An aspartate on a helix of the target, a DUF503 domain-containing protein, sat between the heavy and light chains of an antibody Fv and was contacted by both. No assay was run: the structures and every effect on binding described here were computed.

Target sequence, possibly one domain of the full protein: MFELIIKAIEVQLFIFNAYSLKDKRSVVRSLIEKIKNRFNVSICETDNLSLWNKATIAIACVSNAAAHCDQIMDKVINFIDGDDRVEVTNISTIM

Starting Fv: VH: EVQLVESGGGLVQPGGSLRLSCATSGFTSNSLKMSWVRQAPGKGLVWIGEVRAKVPYVNYTPSLKDQFTISRDNAKNTLYLQMNSLRAEDTAVYYCTRLVRLKRGSNAFGLDYWGQGTLVTVSS VL: DIQMTQSPSSLSASVGDRVTITCRASQDVEKQLNWYQQKPGKAPKLLIYYADSLESGVPSRFSGSGSGTDFTFTISSLQPEDIATYYCQQVDSSPLTFGQGTKLEIK

Predicted structure:
């Protein structure tokens, strides 16, 4: 019987040059779709939905190896860090 | 301008503990992570772990995770390595280094600055 | 963990020789593979990043190639100051593992 591993993090973002909720939603939606297309993770915006310069994104990974989830999370965070439209301001481990 | 200076190495008995410090300065917006790497005498480089430069998110080599703790004090610009339950095979030079994004908008990362290292000797 | 296997573990060559070192990753790391030089008693120095890009100030006789799992580091014409141990490292994902090293000596 192999083990089921579920890992989840919350990532808090500051969005540069957002002057409306429409601007923020465009950036966050774009980022979420890029992550979904590149990585096998579950992801959604979970907090700060009414703020135009901040967002909170939850990211979850399922695997039979803890190292695999850790590798994916590191790659996703590196990917977000490379997006000039946002800045990572906090990361919290949920599970 | 970038400086990394390790301290806190020395002789310690088996089973003992030691905390290494790395004084940091001159980090830039392209600094991604601060890392600890060790090298036993006559042996290769072993990556121990890291903390991200902007947020306190830490990764470790799994086999070392229970023995070592990496932390950071941003007010003091200092990276720490807490080492517990030390054994003879932990004898090594311990390096502090940083991982940077070498090209904006790319996954080109590298350990571009290294301290000179601090020697930890675990012996009775 | 991604294992990095270097070959050979040691190597002896003459000044002017072409030197080739290989590095194999246990899984696909794309081009996220670096090469470091470590001279005796010194900290490692980054030579090549992103498989084939030279770090600033590194002589053009050093080069790298490869993608995925198989990578090659080359010194086109060995110089006396190139006596060192060379390491590959994957930087695709943590833990950011090193190869075992290749010790290079001059005959």
């Amino acid at each position: 019987m192999f083990e089921l591993i579920i890992k989840a993090i919350e990532v808090q973002l500051f969005i540069f040059n957002a002057y409306s909720l429409k601007d923020k939603r465009s950036v966050v939606r774009s980022l979420i779709e890029k992550i979904k297309n590149r990585f096998n993770v579950s992801i959604c915006e979970t907090d700060n939905l009414s703020l135009w310069n901040k967002a909170t994104i939850a990211i979850a990974c399922v695997s039979n190896a803890a190292a695999h989830c850790d590798q994916i999370m590191d790659k996703v965070i590196n990917f977000i860090d490379g997006d000039d439209r946002v800045e990572v301001t906090n990361i919290s481990t949920i599970m | 301008e970038v400086q990394l200076v390790e301290s806190g190495g020395g002789l310690v008995q088996p089973g003992g503990s030691l905390r290494l410090s790395c004084a940091t300065s001159g980090f830039t917006s392209n600094s991604l992570k601060m890392s600890w790497v060790r090298q036993a005498p006559g042996k290769g480089l072993v990556w121990i772990g890291e903390v991200r430069a902007k947020v306190p998110y830490v990764n470790y080599t799994p086999s070392l995770k229970d023995q070592f703790t990496i932390s950071r004090d941003n007010a003091k610009n200092t990276l720490y390595l807490q080492m517990n339950s030390l054994r003879a095979e932990d004898t090594a030079v311990y390096y502090c280094t940083r991982l940077v994004r070498l090209k904006r908008g790319s996954n080109a990362f590298g350990l571009d600055y290294w301290g000179q290292g601090t020697l930890v000797t675990v012996s009775s | 963990d991604i294992q990095m296997t270097q070959s050979p573990s040691s190597l002896s060559a003459s000044v002017g020789d072409r030197v080739t070192i290989t590095c194999r990753a246990s899984q696909d790391v794309e081009k996220q593979l670096n090469w470091y030089q470590q001279k005796p008693g010194k900290a490692p120095k980054l030579l090549i990043y992103y498989a084939d890009s030279l770090e600033s100030g590194v002589p053009s006789r050093f080069s790298g190639s490869g993608s995925g799992t198989d990578f090659t580091f080359t010194i086109s014409s060995l110089q006396p100051e190139d006596i060192a141990t060379y390491y590959c490292q994957q930087v695709d994902s943590s833990p950011l593992t090193f190869g075992q090293g290749t010790k290079l000596e001059i005959k």

Numbering is sequential along each chain and follows no antibody scheme. Binder residues are labelled heavy or light, and all others belong to the target.

That aspartate was Asp74. It formed salt bridges with heavy Lys33 and Arg52 and hydrogen bonds with light Ser94, and lay close to the like charge of heavy Glu50. The helical part of the site ran from Gln71 to Gly82 and led into an acidic loop, where Asp84 paired with heavy Arg104. Alongside, heavy Val55 and Tyr57 rested against a strand bearing Ile91. A script chose the mutations, and each trial was built on and compared with the best design so far, called the template.

Trial 1 made heavy G105N in CDR-H3, where the glycine only grazed Gly82. In this variant, the predicted interaction with the target was greatly weakened. The asparagine brushed Gly82 and Asp84 without forming a hydrogen bond, while the salt bridge from heavy Arg104 to Asp84 and the backbone bond from light Ser94 to Asp74 disappeared. In this setting, the added side chain may have disturbed the fit without gaining a partner. The starting design remained the template.

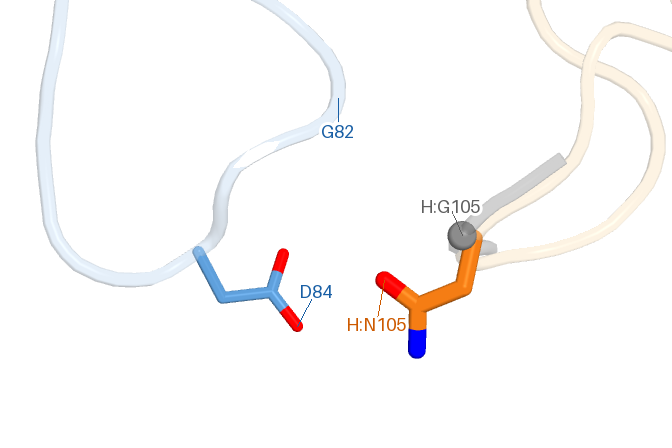
Heavy G105N near target Gly82 and Asp84, with the old side chain in gray, the new one in orange and target residues in blue. Here and below, any dashes link polar atoms that lie close in one sampled model; the text follows the consensus of the predictions, so the two can differ.

Trial 2 tested heavy R52H in CDR-H2. The arginine bound both the side chain and backbone of Asp74, lay against Ile77 and hydrogen-bonded to Asn78. The variant was predicted to associate far less readily than the template and was dropped. Histidine instead hydrogen-bonded to Asp81 and touched Val88. Shorter and mostly uncharged, it probably could not replace the arginine's network on the helix in this design, even though heavy Lys33 picked up a bond to Asn78.

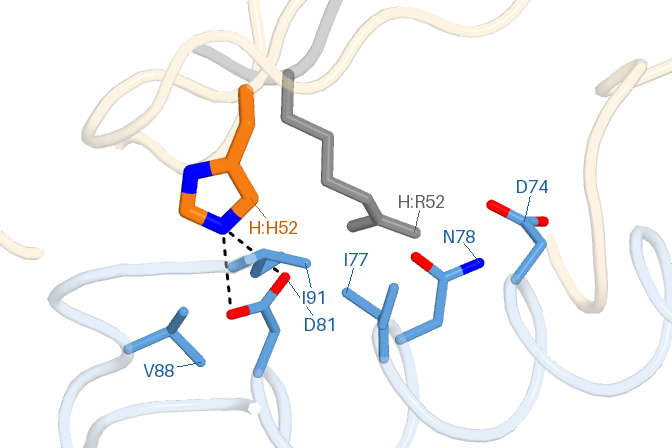
Heavy R52H with target Asp74, Ile77, Asn78, Asp81, Val88 and Ile91.

Trial 3 reversed a charge in CDR-L2 with light E55K, at a glutamate that had no steady contact with the target. With the mutation in place, the binder appeared to match the template in predicted binding. The lysine found no partner either, so the position was probably too remote for its charge to matter. The template was unchanged.

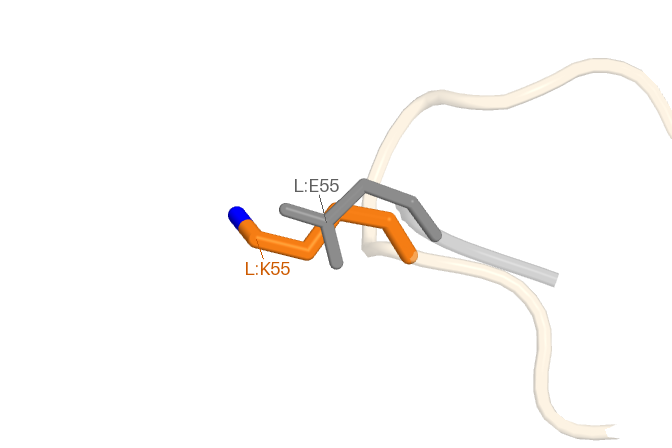
Light E55K, with no target residue close enough to be drawn.

Trial 4 introduced heavy N107L in CDR-H3, where the asparagine made no lasting contact with the target. Carrying leucine, the binder formed a stronger modelled interaction than the template did. The new side chain packed against Phe79, and covering this aromatic ring with a nonpolar group is the likely source of the gain. Elsewhere, heavy Lys33 bonded to Asn78 and heavy Arg101 settled against Asp84, while heavy Phe109 left Asn78. This variant became the template.

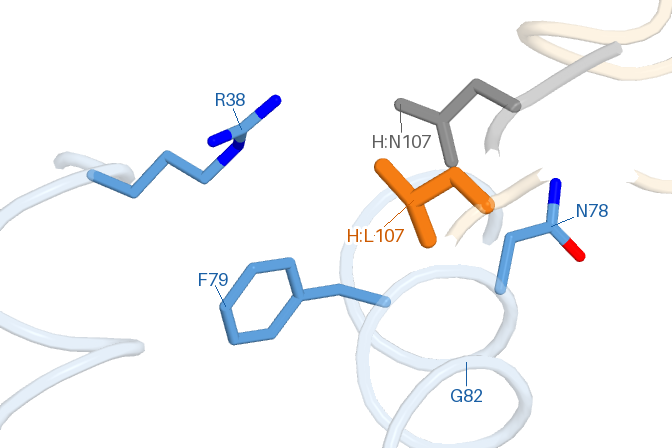
Heavy N107L with target Arg38, Asn78, Phe79 and Gly82.

Trial 5 combined heavy L32P in CDR-H1 with heavy R101T in CDR-H3. The leucine lay against Asp81, and the arginine hydrogen-bonded to the Asp81 backbone and rested on Asp84. In this variant, the computed interaction was much weakened. Proline made no steady contact, threonine only skimmed Asp81 and Gly82, and light Asp92 lost its backbone bond to Asn78. Threonine lacks the reach and charge that suit this acidic patch, and proline may have distorted its loop, but the two effects could not be separated. Neither mutation was kept.

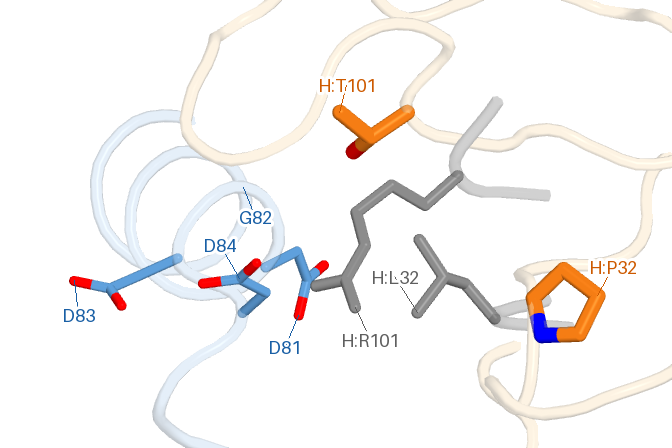
Heavy R101T and L32P with target Asp81, Gly82, Asp83 and Asp84.

Trial 6 paired heavy R52K with heavy L107K. In the current template, the arginine formed a salt bridge with Asp81 and leaned on Ile91, while the leucine covered Phe79. The variant was predicted to associate much less readily and was discarded. The model could not place it reliably on the target, so no new contacts could be read. A charged lysine would be a poor substitute for leucine against an aromatic ring, though the change at heavy position 52 may also have contributed.

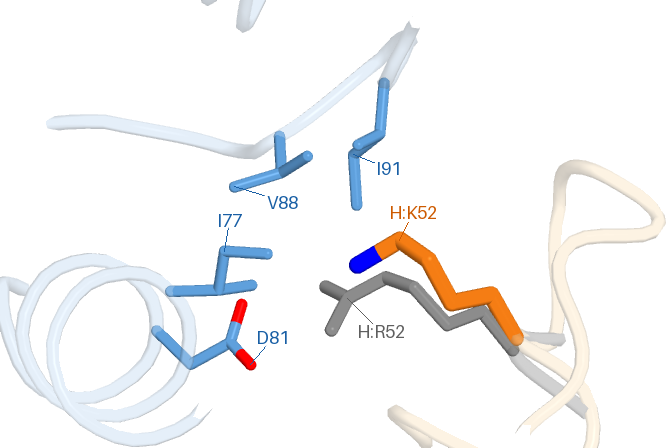
Heavy R52K, with the variant laid onto the template's pose, near target Ile77, Asp81, Val88 and Ile91.

Trial 7 made light S94Y in CDR-L3, where the serine's backbone hydrogen-bonded to Asp74. With tyrosine in place, the binder was predicted to fall far short of the template. Again, no trustworthy binding arrangement emerged. A backbone bond requires a close approach, and there may have been no room for a large ring so near the helix. Serine stayed in the template.

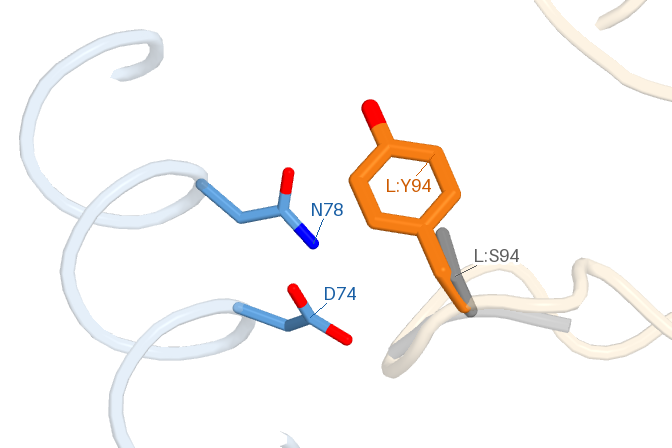
Light S94Y with target Asp74 and Asn78.

Trial 8 joined heavy G105P to light S94N. The glycine lightly touched Gly82 and Asp84, and the serine made its backbone bond to Asp74. Carrying both mutations, the binder formed a far weaker modelled interaction than the template. It shifted on the target, and the asparagine bonded to Asp74 and, through its backbone, to Gln71. Proline made no steady contact, and CDR-H3 lost the contacts of heavy Arg101 with Asp84, heavy Ser106 with Gly82 and heavy Phe109 with Asp81. Proline's rigid backbone could have bent the loop away, or the larger residue in the light chain could have displaced the binder. The pair was dropped.

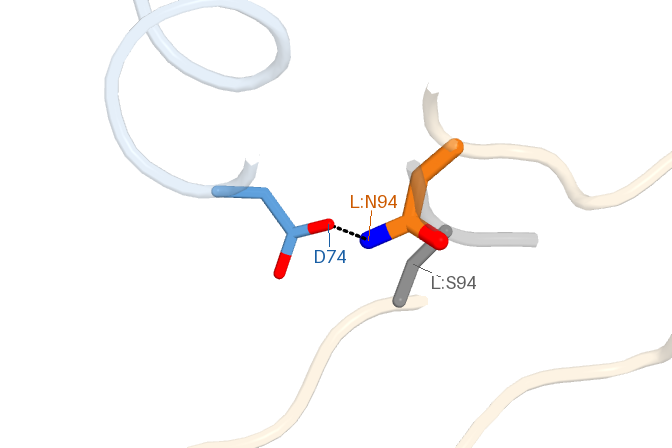
Light S94N with target Asp74.

Trial 9 changed the same glycine and serine, with the same prior contacts, using heavy G105N and light S94A. In this variant, the predicted interaction was strengthened. Alanine kept the backbone bond to Asp74, suggesting that the serine hydroxyl was dispensable. The asparagine now packed against Asp84 and hydrogen-bonded with it, using the backbone of each residue. Heavy Arg101 formed a salt bridge with Asp84, and heavy Phe109 returned to Asn78.

Heavy G105N had fared badly in trial 1, so its effect may have depended on heavy Leu107, light Ala94 or both. Alanine was not tested alone, and neither mutation could be given sole credit. Both were carried into the new template.

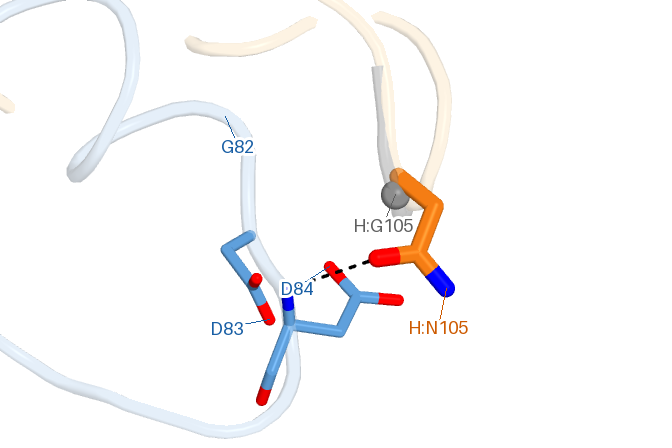
Heavy G105N with target Gly82, Asp83 and Asp84.

Trial 10 tested heavy R104A, removing a CDR-H3 side chain that lay against Asp84 and formed a salt bridge with it. The variant was predicted to associate about as readily as the template. Alanine scarcely reached Asp84, but heavy Arg101 and Asn105 already engaged that residue, which may have made the lost bridge redundant. The template kept its arginine.

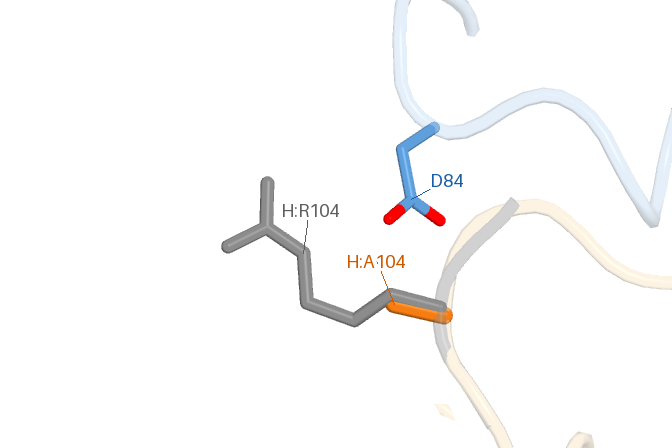
Heavy R104A with target Asp84.

Trial 11 made heavy R101K, at an arginine that hydrogen-bonded to the Asp81 backbone and formed a salt bridge with Asp84. With lysine in place, the binder appeared to outbind the template in the model. Lysine made the same contacts, so these did not explain the gain. Its smaller charged tip may simply have fitted better between the two aspartates. This variant became the template.

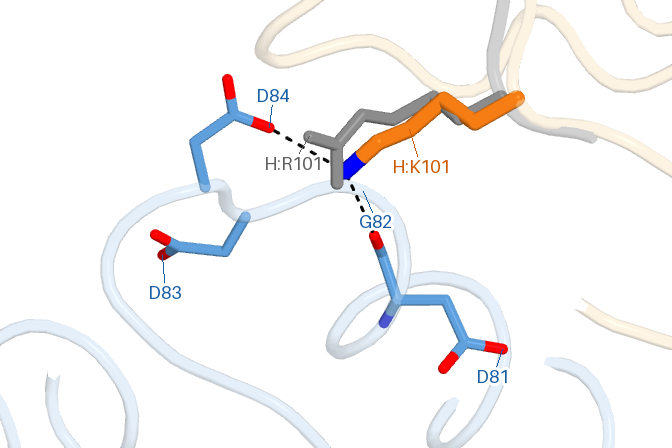
Heavy R101K with target Asp81, Gly82, Asp83 and Asp84.

Trial 12 introduced light D92Y in CDR-L3. The aspartate packed against Lys75, formed a salt bridge with it and bonded to Asn78 through its backbone. Carrying tyrosine, the binder formed a weaker predicted interaction than the template. The packing and backbone bond survived, but the salt bridge was gone, as was the bond from light Ser93 to Gln71. Lys75 seemed to be better served by an opposite charge than by a ring, and the mutation was not kept.

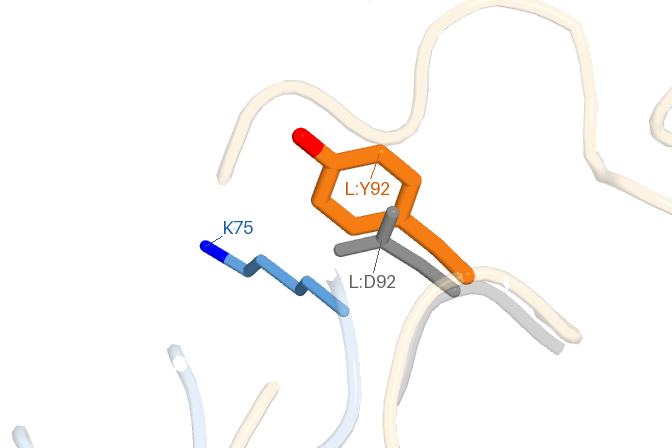
Light D92Y with target Lys75.

Trial 13 returned to heavy R52H, with the arginine now paired with Asp81 and resting on Ile91. In this variant, the computed interaction was roughly preserved. Histidine packed against Asp81 and hydrogen-bonded to it. Heavy Lys33 and Tyr57 gained polar contacts with Asp74 and heavy Val55 reached Val88, while heavy Phe109 left Asp81. The contrast with trial 2 may reflect the arginine's changed role: it no longer held Asp74 and Asn78, and histidine could take over at Asp81. The template stayed as it was.

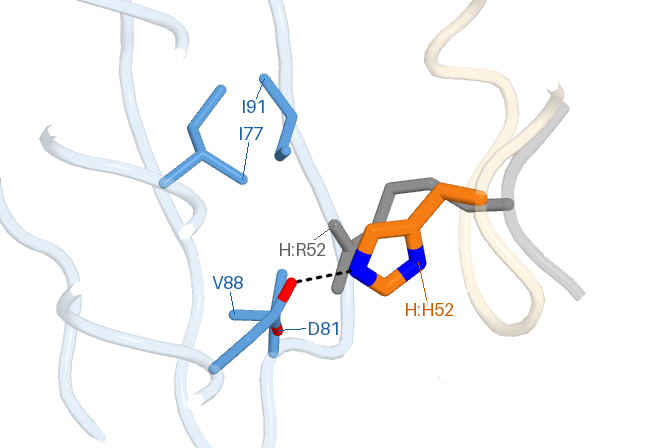
Heavy R52H with target Ile77, Asp81, Val88 and Ile91.

Trial 14 combined heavy V55L and N59R in CDR-H2. The valine lay along Thr89, Asn90 and Ile91, and the asparagine hydrogen-bonded to Asp74. The variant was predicted to associate about as readily as the template. Leucine still covered Asn90 and Ile91 but left Thr89, and arginine only brushed Asp74, forming no salt bridge despite its charge. Both changes may have been minor, or they may have offset each other. Neither was adopted.

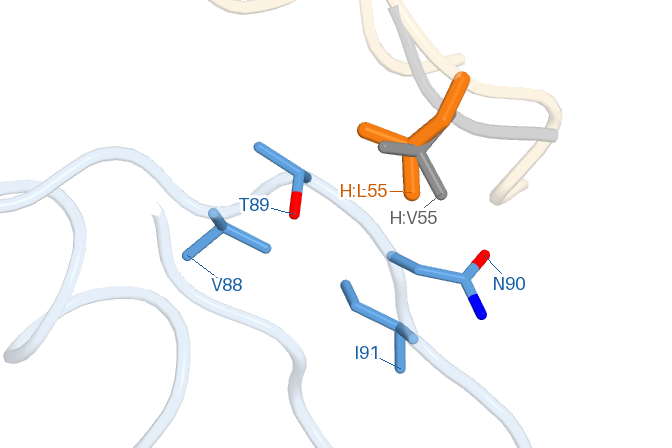
Heavy V55L with target Val88, Thr89, Asn90 and Ile91.

Trial 15 made light S93D in CDR-L3, where the serine hydrogen-bonded to Gln71 and rested against Lys75. With aspartate in place, the binder was predicted to underperform the template. The new residue kept both contacts but brought a negative charge close to Asp74, and repulsion is a plausible cause of the loss. Light Gln27 also lost its bond to Gln71, light Asp92 its packing on Lys75 and heavy Arg52 its contact with Ile91. Serine was retained.

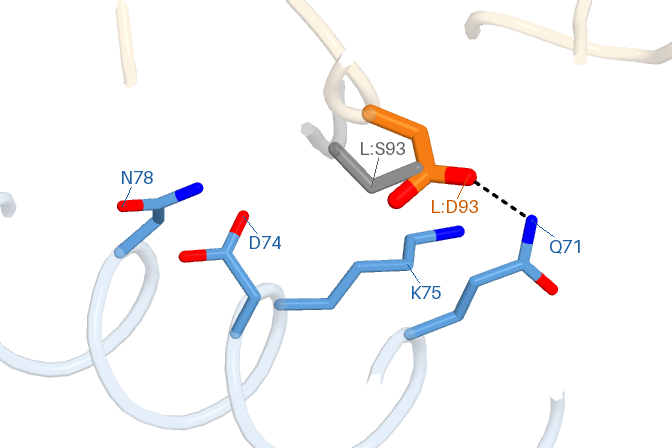
Light S93D with target Gln71, Asp74, Lys75 and Asn78.

Trial 16 tested heavy R104P, at an arginine that in this template only grazed Asp84. Carrying proline, the binder formed a modelled interaction that roughly matched the template's. Proline touched Asp84 just as lightly. Together with the alanine variant, this suggested that the side chain contributed little and that the loop tolerated a rigid residue here. The mutation was not carried forward.

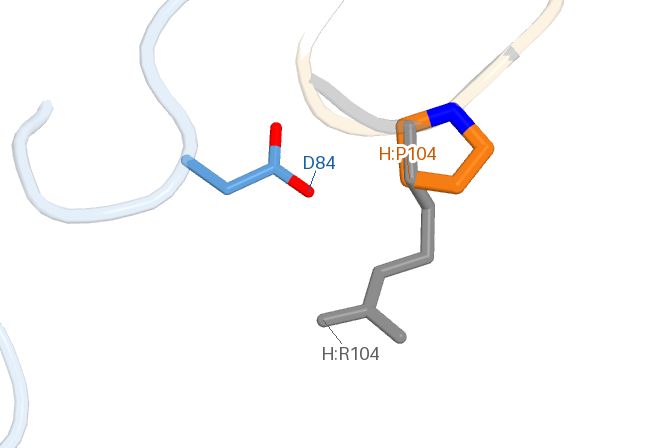
Heavy R104P with target Asp84.

Trial 17 added a hydroxyl in CDR-H3 with heavy F109Y, on a ring that packed against Asn78 and Asp81. In this variant, the predicted interaction was essentially preserved. Tyrosine stayed against Asp81 and hydrogen-bonded to the backbones of Asn78 and Gly82. The new bonds may only have repaid the cost of taking the hydroxyl out of water. The template kept phenylalanine.

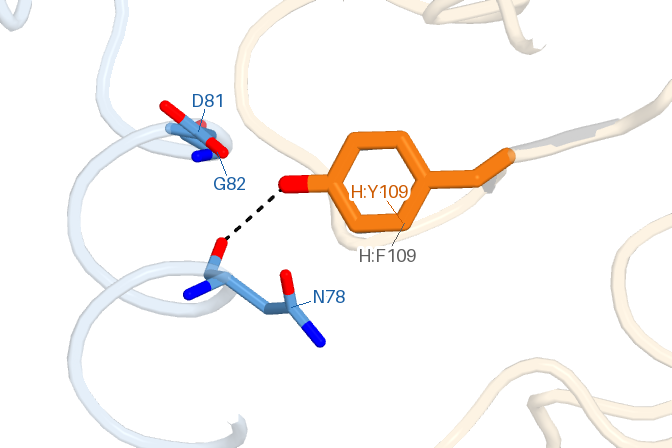
Heavy F109Y with target Asn78, Asp81 and Gly82.

Trial 18 paired heavy K54Y in CDR-H2 with heavy S106N in CDR-H3. The lysine formed a salt bridge with Glu87, and the serine shared a backbone-to-backbone hydrogen bond with Gly82. The variant was predicted to associate less readily than the template and was set aside. Tyrosine found no steady partner, whereas asparagine kept the backbone bond and heavy Lys101 gained contact with Gly82. The lost salt bridge is the more obvious explanation, although neither mutation was tested alone.

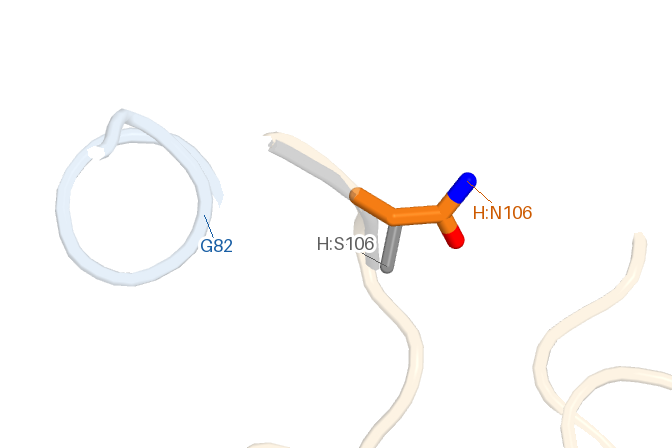
Heavy S106N with target Gly82.

The best design overall came from trial 11 and carried heavy R101K, G105N and N107L with light S94A. It was predicted to bind far better than the starting design, and its interface was modelled with confidence.

Final Fv: VH: EVQLVESGGGLVQPGGSLRLSCATSGFTSNSLKMSWVRQAPGKGLVWIGEVRAKVPYVNYTPSLKDQFTISRDNAKNTLYLQMNSLRAEDTAVYYCTRLVKLKRNSLAFGLDYWGQGTLVTVSS VL: DIQMTQSPSSLSASVGDRVTITCRASQDVEKQLNWYQQKPGKAPKLLIYYADSLESGVPSRFSGSGSGTDFTFTISSLQPEDIATYYCQQVDSAPLTFGQGTKLEIK

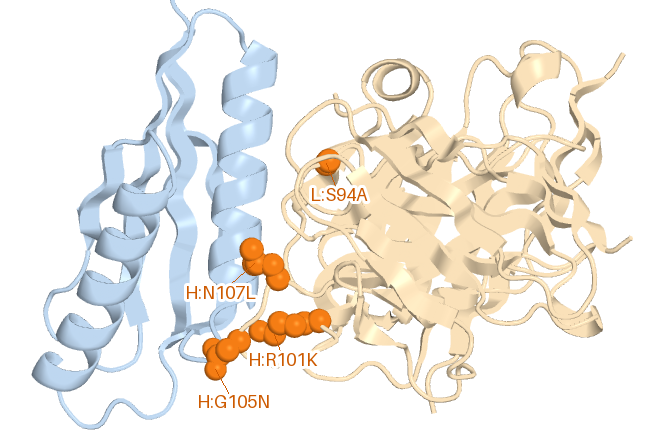
The whole final complex, with the target in pale blue, the binder in pale orange and the side chains that differ from the start as orange spheres.

On this target, the predictions favored a binder that covered Phe79 with a nonpolar side chain and met the acidic patch at Asp81 and Asp84 with a long, positive one. The clearest single gains were leucine at heavy 107 and lysine in place of arginine at heavy 101. Heavy Asn105 and Ser106 added hydrogen bonds at Asp84 and Gly82, but the asparagine was favored only alongside heavy Leu107 and light Ala94. Against the helix, the predictions favored an acid at light 92 for Lys75, a neutral polar residue at light 93 for Gln71, and a small residue at light 94 with its backbone bonded to Asp74. Along the strand, heavy Val55 and Tyr57 supplied packing on Ile91, and a positive residue at heavy 54 appeared worth keeping for Glu87.

Heavy 104 and light 55 tolerated the changes tried, heavy 109 accepted either phenylalanine or tyrosine, and heavy 52 accepted histidine only in the later template. The predictions argued against bulk at light 94, extra negative charge near Asp74 and removal of the acid facing Lys75. With less certainty, because they were tried only in pairs, they also disfavored proline at heavy 32 or 105, a short neutral residue at heavy 101 and a charged residue facing Phe79.